# Designing a minibinder for a Bacillus DUF3168 domain-containing protein

Target sequence: MANTRDTLTPFHIALVQRLKQHGVEASFDYNEDEEADENEEGGISFPFVTFEIPTIGDNATKTTFGDKPLVVFYIVDAQPTNGRLYDIRAKIIQALEEDLILSNNLTCSNQKTDDSGVIRDPESGFRTVRLTYQFYIEGVK

Starting binder: QPHVTFPSRRLRRAFIRELPARQRDFKRRFEQDPAIRRRHAALGGGEDNFLEVAMVMLAEEFLEEQRQ

All structures and effects on binding described here are computational predictions, not measurements.

## The first and third helices

What happens with aspartate in place of the binder's Arg9 and serine in place of its Glu52? The modelled interface deteriorates, so the starting binder remains the template, the best design so far. Neither design is placed reliably on the target, so contacts cannot explain the difference.

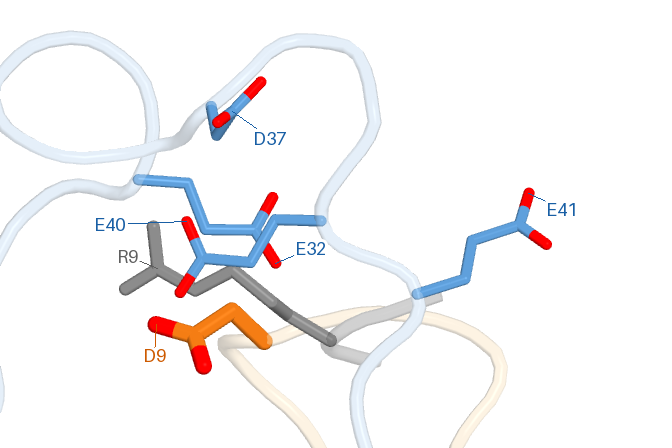
Aspartate (orange) in place of Arg9 (gray), with target Glu32, Asp37, Glu40 and Glu41 (blue). Only one of the repeated predictions is pictured each time, with dashes for its possible hydrogen bonds; the description keeps to bonds found in a majority of the models.

What about leucine in place of Arg10 and aspartate in place of Glu52? Predicted affinity falls, and the template stays. The first helix loses a positive charge and the third gets a shorter acid, but the binder's position remains uncertain.

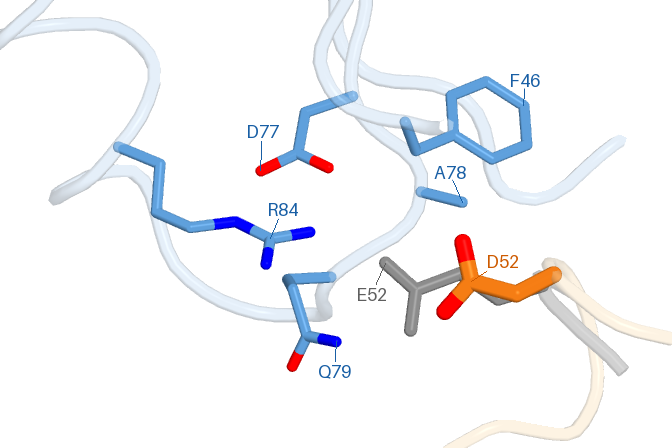
Aspartate in place of Glu52, with target Phe46, Ala78 and Arg84.

How does the binder fare with lysine in place of Pro2 and methionine in place of Arg12? The modelled interface improves, and this variant becomes the template. The binder now has a defined position: Met12, in the first helix, rests against target Gly42, Gly43 and Ile44, while Lys2, in the opening loop, grazes target Ile44 through Phe46. Methionine plausibly suits that uncharged patch better than arginine, though neither edit is tested alone.

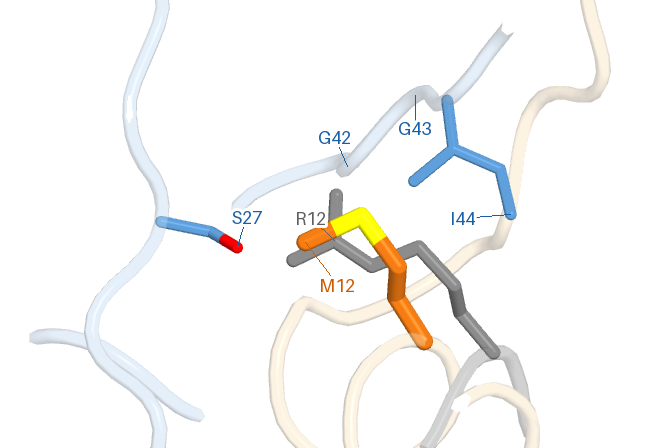
Methionine in place of Arg12, with target Gly42, Gly43 and Ile44.

## Around target Ile44 and the acidic residues

What follows from alanine in place of Arg13 and tyrosine in place of Met55? Predicted affinity falls sharply. In the template, Arg13 lies against target Asp29 and forms a salt bridge with target Asp37, while Met55, in the third helix, meets target Ile44 and Phe46. The variant has no dependable placement, perhaps through the lost charge, crowding by the ring, or both.

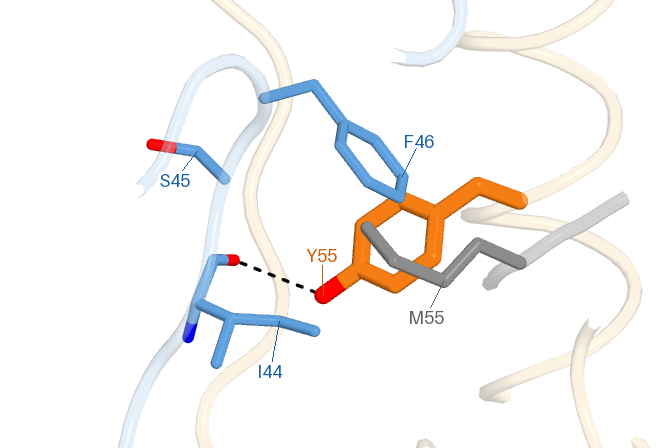
Tyrosine in place of Met55, with target Ile44, Ser45 and Phe46.

What does methionine in place of Phe6 do? It is expected to hurt greatly. Phe6, on the binder's strand, touches target Ile44 and makes a backbone hydrogen bond with target Gly42. Methionine offers the same backbone groups, yet the binder's position becomes uncertain, suggesting that the rigid ring helps seat the strand.

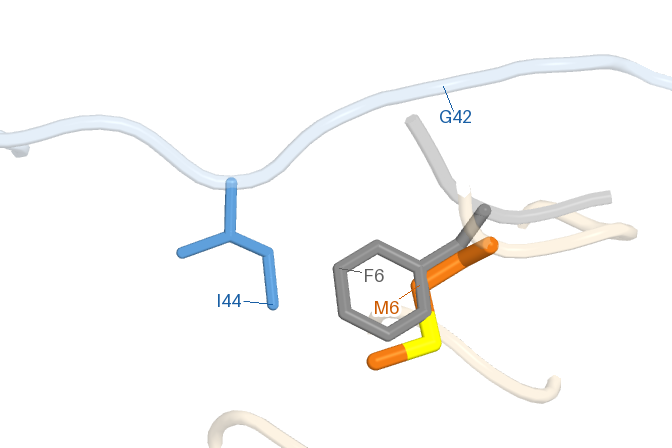
Methionine in place of Phe6, with target Gly42 and Ile44.

And leucine in place of Pro7, with phenylalanine in place of Met12? The modelled interface deteriorates severely. The loop proline only skims target Glu40 and Glu41, whereas Met12 covers target Gly42 through Ile44. The variant no longer docks reliably; a looser loop or a ring too bulky for that patch could be responsible.

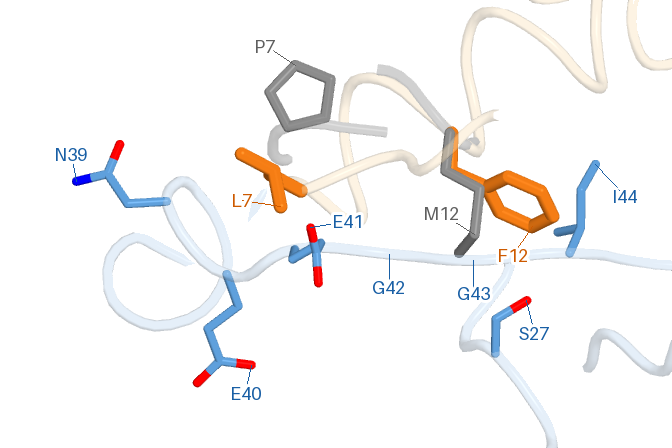
Leucine in place of Pro7 and phenylalanine in place of Met12, overlaid on the template's pose, with target Asn39 through Ile44.

How do serine in place of Arg9 and lysine in place of Arg24 compare with the template? Predicted affinity falls steeply. These first-helix arginines form salt bridges, Arg9 with target Glu40 and Arg24 with target Glu123, and without them no clear arrangement emerges. Serine removes a charge and lysine shortens the reach, so either could matter.

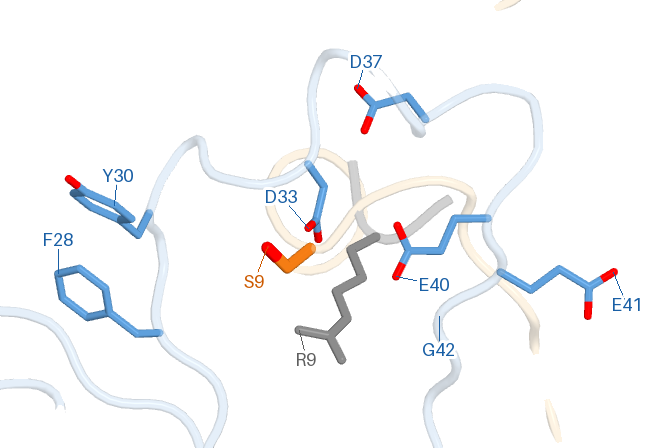
Serine in place of Arg9, with target Asp37 and Glu40.

## The strand and the start of the first helix

What comes of tryptophan in place of His3 and valine in place of Arg17? Together they are expected to hurt. On the strand, Trp3 keeps histidine's contacts with target Gly43 and Ile44 and adds target Ser45, while Val17 loses arginine's faint touch on target Asp29. Elsewhere the binder gains contacts with target Phe28, Glu38 and Asn39, but its Arg13 loses the salt bridge to target Asp37, which may outweigh those gains.

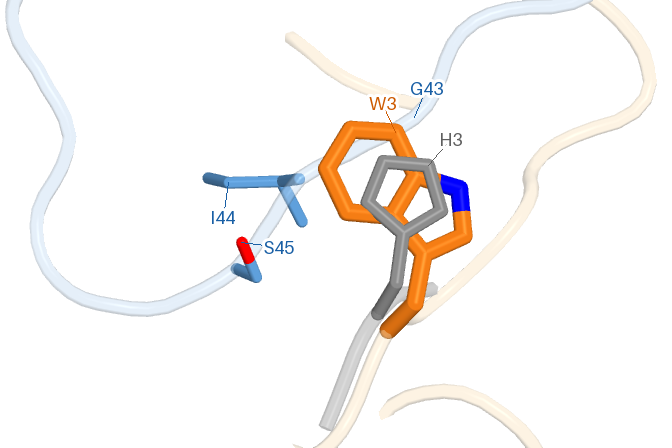
Tryptophan in place of His3, with target Gly43, Ile44 and Ser45.

What if the binder has arginine in place of Val4 and valine in place of Leu19? The modelled interface deteriorates greatly. Val4 pairs its backbone with target Ile44, and Leu19, in the first helix, leans on target Phe126. The variant cannot be placed with confidence, possibly because arginine disturbs the strand or valine falls short of the ring.

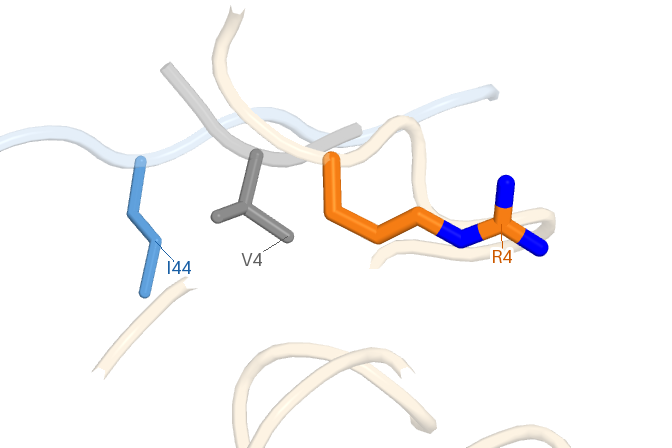
Arginine in place of Val4, overlaid on the template's pose, with target Ile44.

How about glutamine in place of Val4 and threonine in place of Arg13? A large fall in predicted affinity follows, and the docking is again uncertain. Glutamine favors strands less than valine, which may weaken pairing with target Ile44, and threonine cannot form the salt bridge to target Asp37.

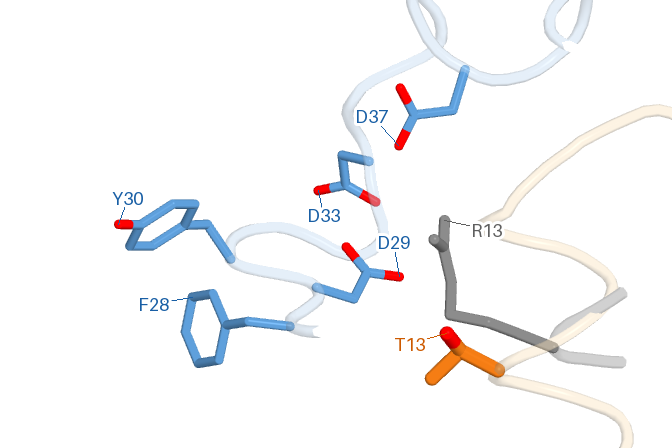
Threonine in place of Arg13, with target Asp29 and Asp37.

What is the effect of lysine in place of Arg9? Predicted affinity rises, and the edit joins the template. Like arginine, lysine lies against target Asp37 and Glu40, holding the latter by a salt bridge and a backbone hydrogen bond. Binder Phe6 also gains packing against target Gly42, so the slimmer side chain may let the neighboring strand settle while preserving the charge.

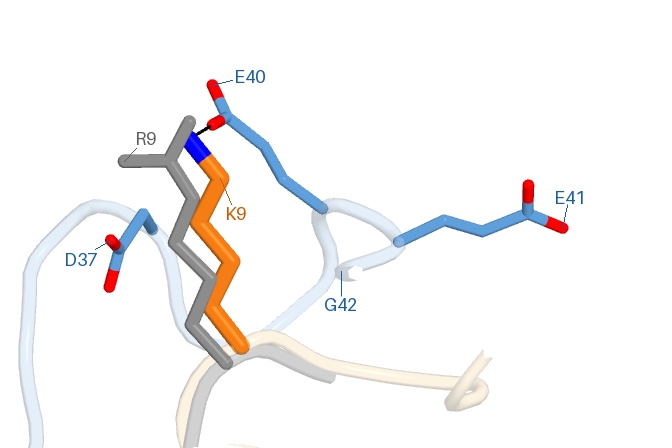
Lysine in place of Arg9, with target Asp37, Glu40 and Gly42.

What do tryptophan in place of Pro7 and asparagine in place of Ser8 bring? They are expected to hurt badly. The original loop residues only brush the target between Glu38 and Gly42, yet the variant loses its defined position. Their role may be to shape the turn from strand to helix.

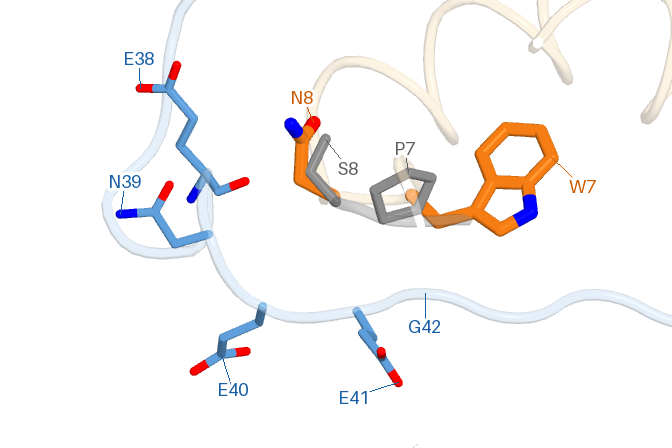
Tryptophan in place of Pro7 and asparagine in place of Ser8, overlaid on the template's pose, with target Glu38 through Gly42.

## Across the face from target Phe126 to Asp29

What happens with asparagine in place of Pro20 and methionine in place of Gln23? The modelled interface improves, and both edits carry forward. Met23 keeps glutamine's contacts with target Ser124 and Phe126, while Asn20 touches that ring more lightly than proline. Binder Lys27 gains a hydrogen bond to the backbone of target Glu123, and binder Gln1 loses one to target Ser45. Removing a mid-helix proline and offering the ring a nonpolar neighbor are both plausible benefits.

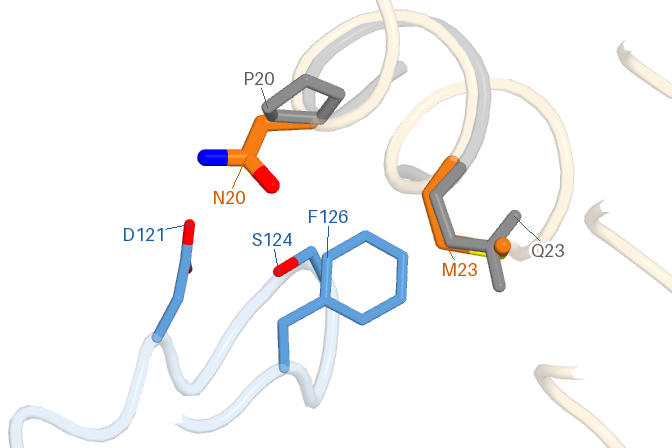
Asparagine in place of Pro20 and methionine in place of Gln23, with target Asp121, Ser124 and Phe126.

How does tyrosine in place of His3 fare? Predicted affinity is essentially unchanged, so histidine stays. Both rings meet target Gly43, and tyrosine trades a hydrogen bond to the backbone of target Ile44 for packing against that residue, apparently an even exchange.

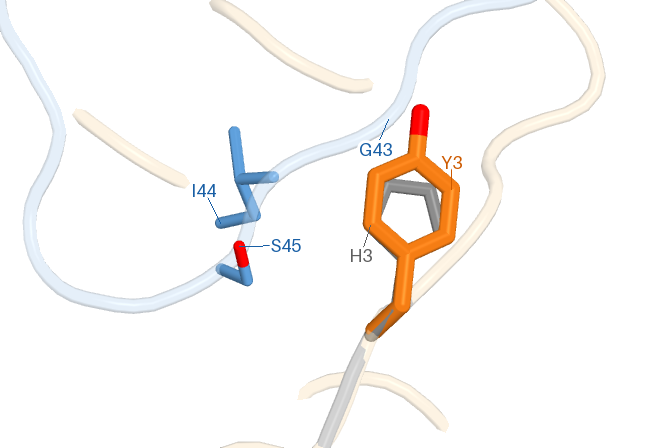
Tyrosine in place of His3, with target Gly43, Ile44 and Ser45.

And arginine in place of Lys9, with leucine in place of Ile36? The modelled interface holds about steady, and the template is kept. Arginine makes the same contacts with target Asp37 and Glu40, while binder position 36, in the second helix, has no lasting target contact either way. The contacts do not explain why lysine's earlier advantage is absent here.

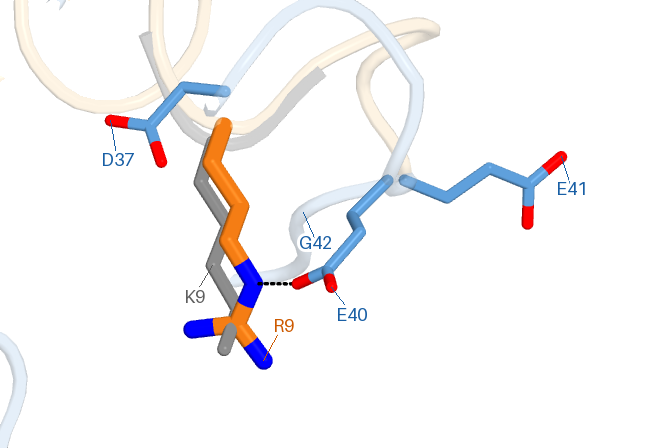
Arginine in place of Lys9, with target Asp37 and Glu40.

What results from methionine in place of Glu52 and alanine in place of Met55? These third-helix edits are expected to help, and both enter the template. Met52, like glutamate, only grazes target Phe46 and Ala78; Ala55 keeps contact with target Phe46 but gives up target Ile44. Binder His3 now rests against target Ser45, and binder Asn20 hydrogen-bonds to target Ser124. Less charge or less bulk beside this nonpolar patch may allow a closer fit.

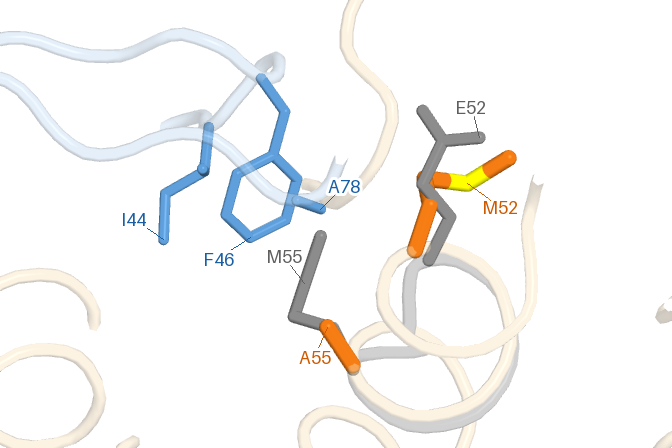
Methionine in place of Glu52 and alanine in place of Met55, with target Ile44, Phe46 and Ala78.

What about histidine in place of Met12 and leucine in place of Arg17? Predicted affinity falls far below the template's. Met12 covers target Gly42 through Ile44, and Arg17 by now forms a salt bridge with target Asp29. The variant has no reliable placement, which could reflect the polar ring, the lost charge, or both.

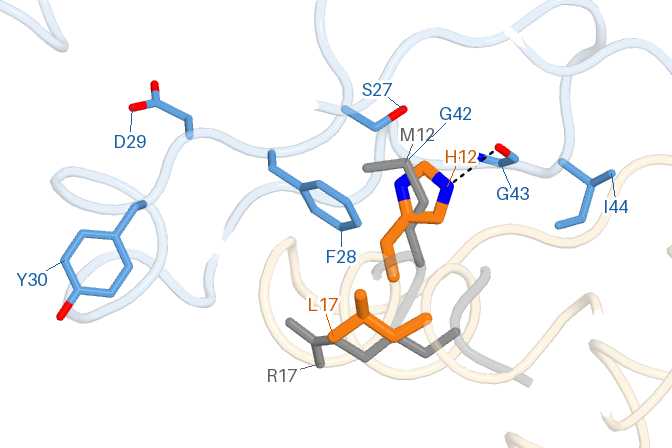
Histidine in place of Met12 and leucine in place of Arg17, with target Asp29 and Gly42 through Ile44.

## The whole interface

The best design carries Lys2, Lys9, Met12, Asn20, Met23, Met52 and Ala55. Its interface is confidently modelled, and its predicted affinity is far above the starting binder's.

Final binder: QKHVTFPSKRLMRAFIRELNARMRDFKRRFEQDPAIRRRHAALGGGEDNFLMVAAVMLAEEFLEEQRQ

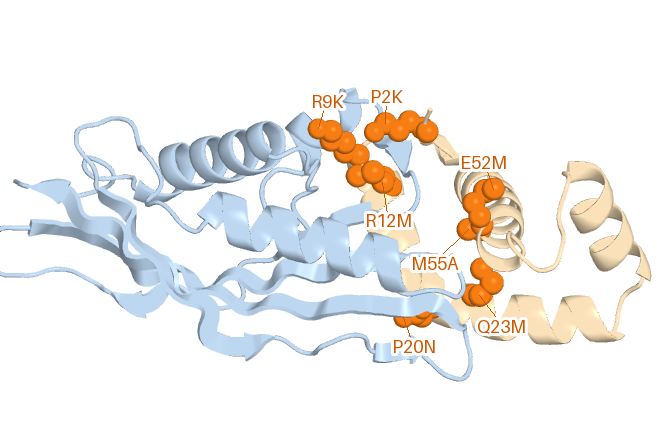
The final complex, with the target pale blue, the binder pale orange and side chains that differ from the start as orange spheres.

The predictions favor a short binder strand, with Val4 and aromatic Phe6, whose backbone pairs with target Ile44 and Gly42. Nonpolar binder side chains cover the adjoining surface: flexible Met12, Phe15 and Ile16 at target Ile44, and Leu19, Met23 and Leu51 at target Phe126. Near target Phe46, uncharged Met52 and small Ala55 are favored as a pair.

The target's acids call for positive partners: binder Lys9 (or arginine) for Glu40, Arg10 for Glu38, Arg13 for Asp37, Arg17 for Asp29, and Arg24 for Asp121 and Glu123.

The predictions argue against removing those charges, losing the binder's Phe6 ring, replacing its Val4 or Pro7, or putting rings at its positions 12 and 55. Apart from Phe6, these cautions rest on paired edits, so each position's share remains uncertain.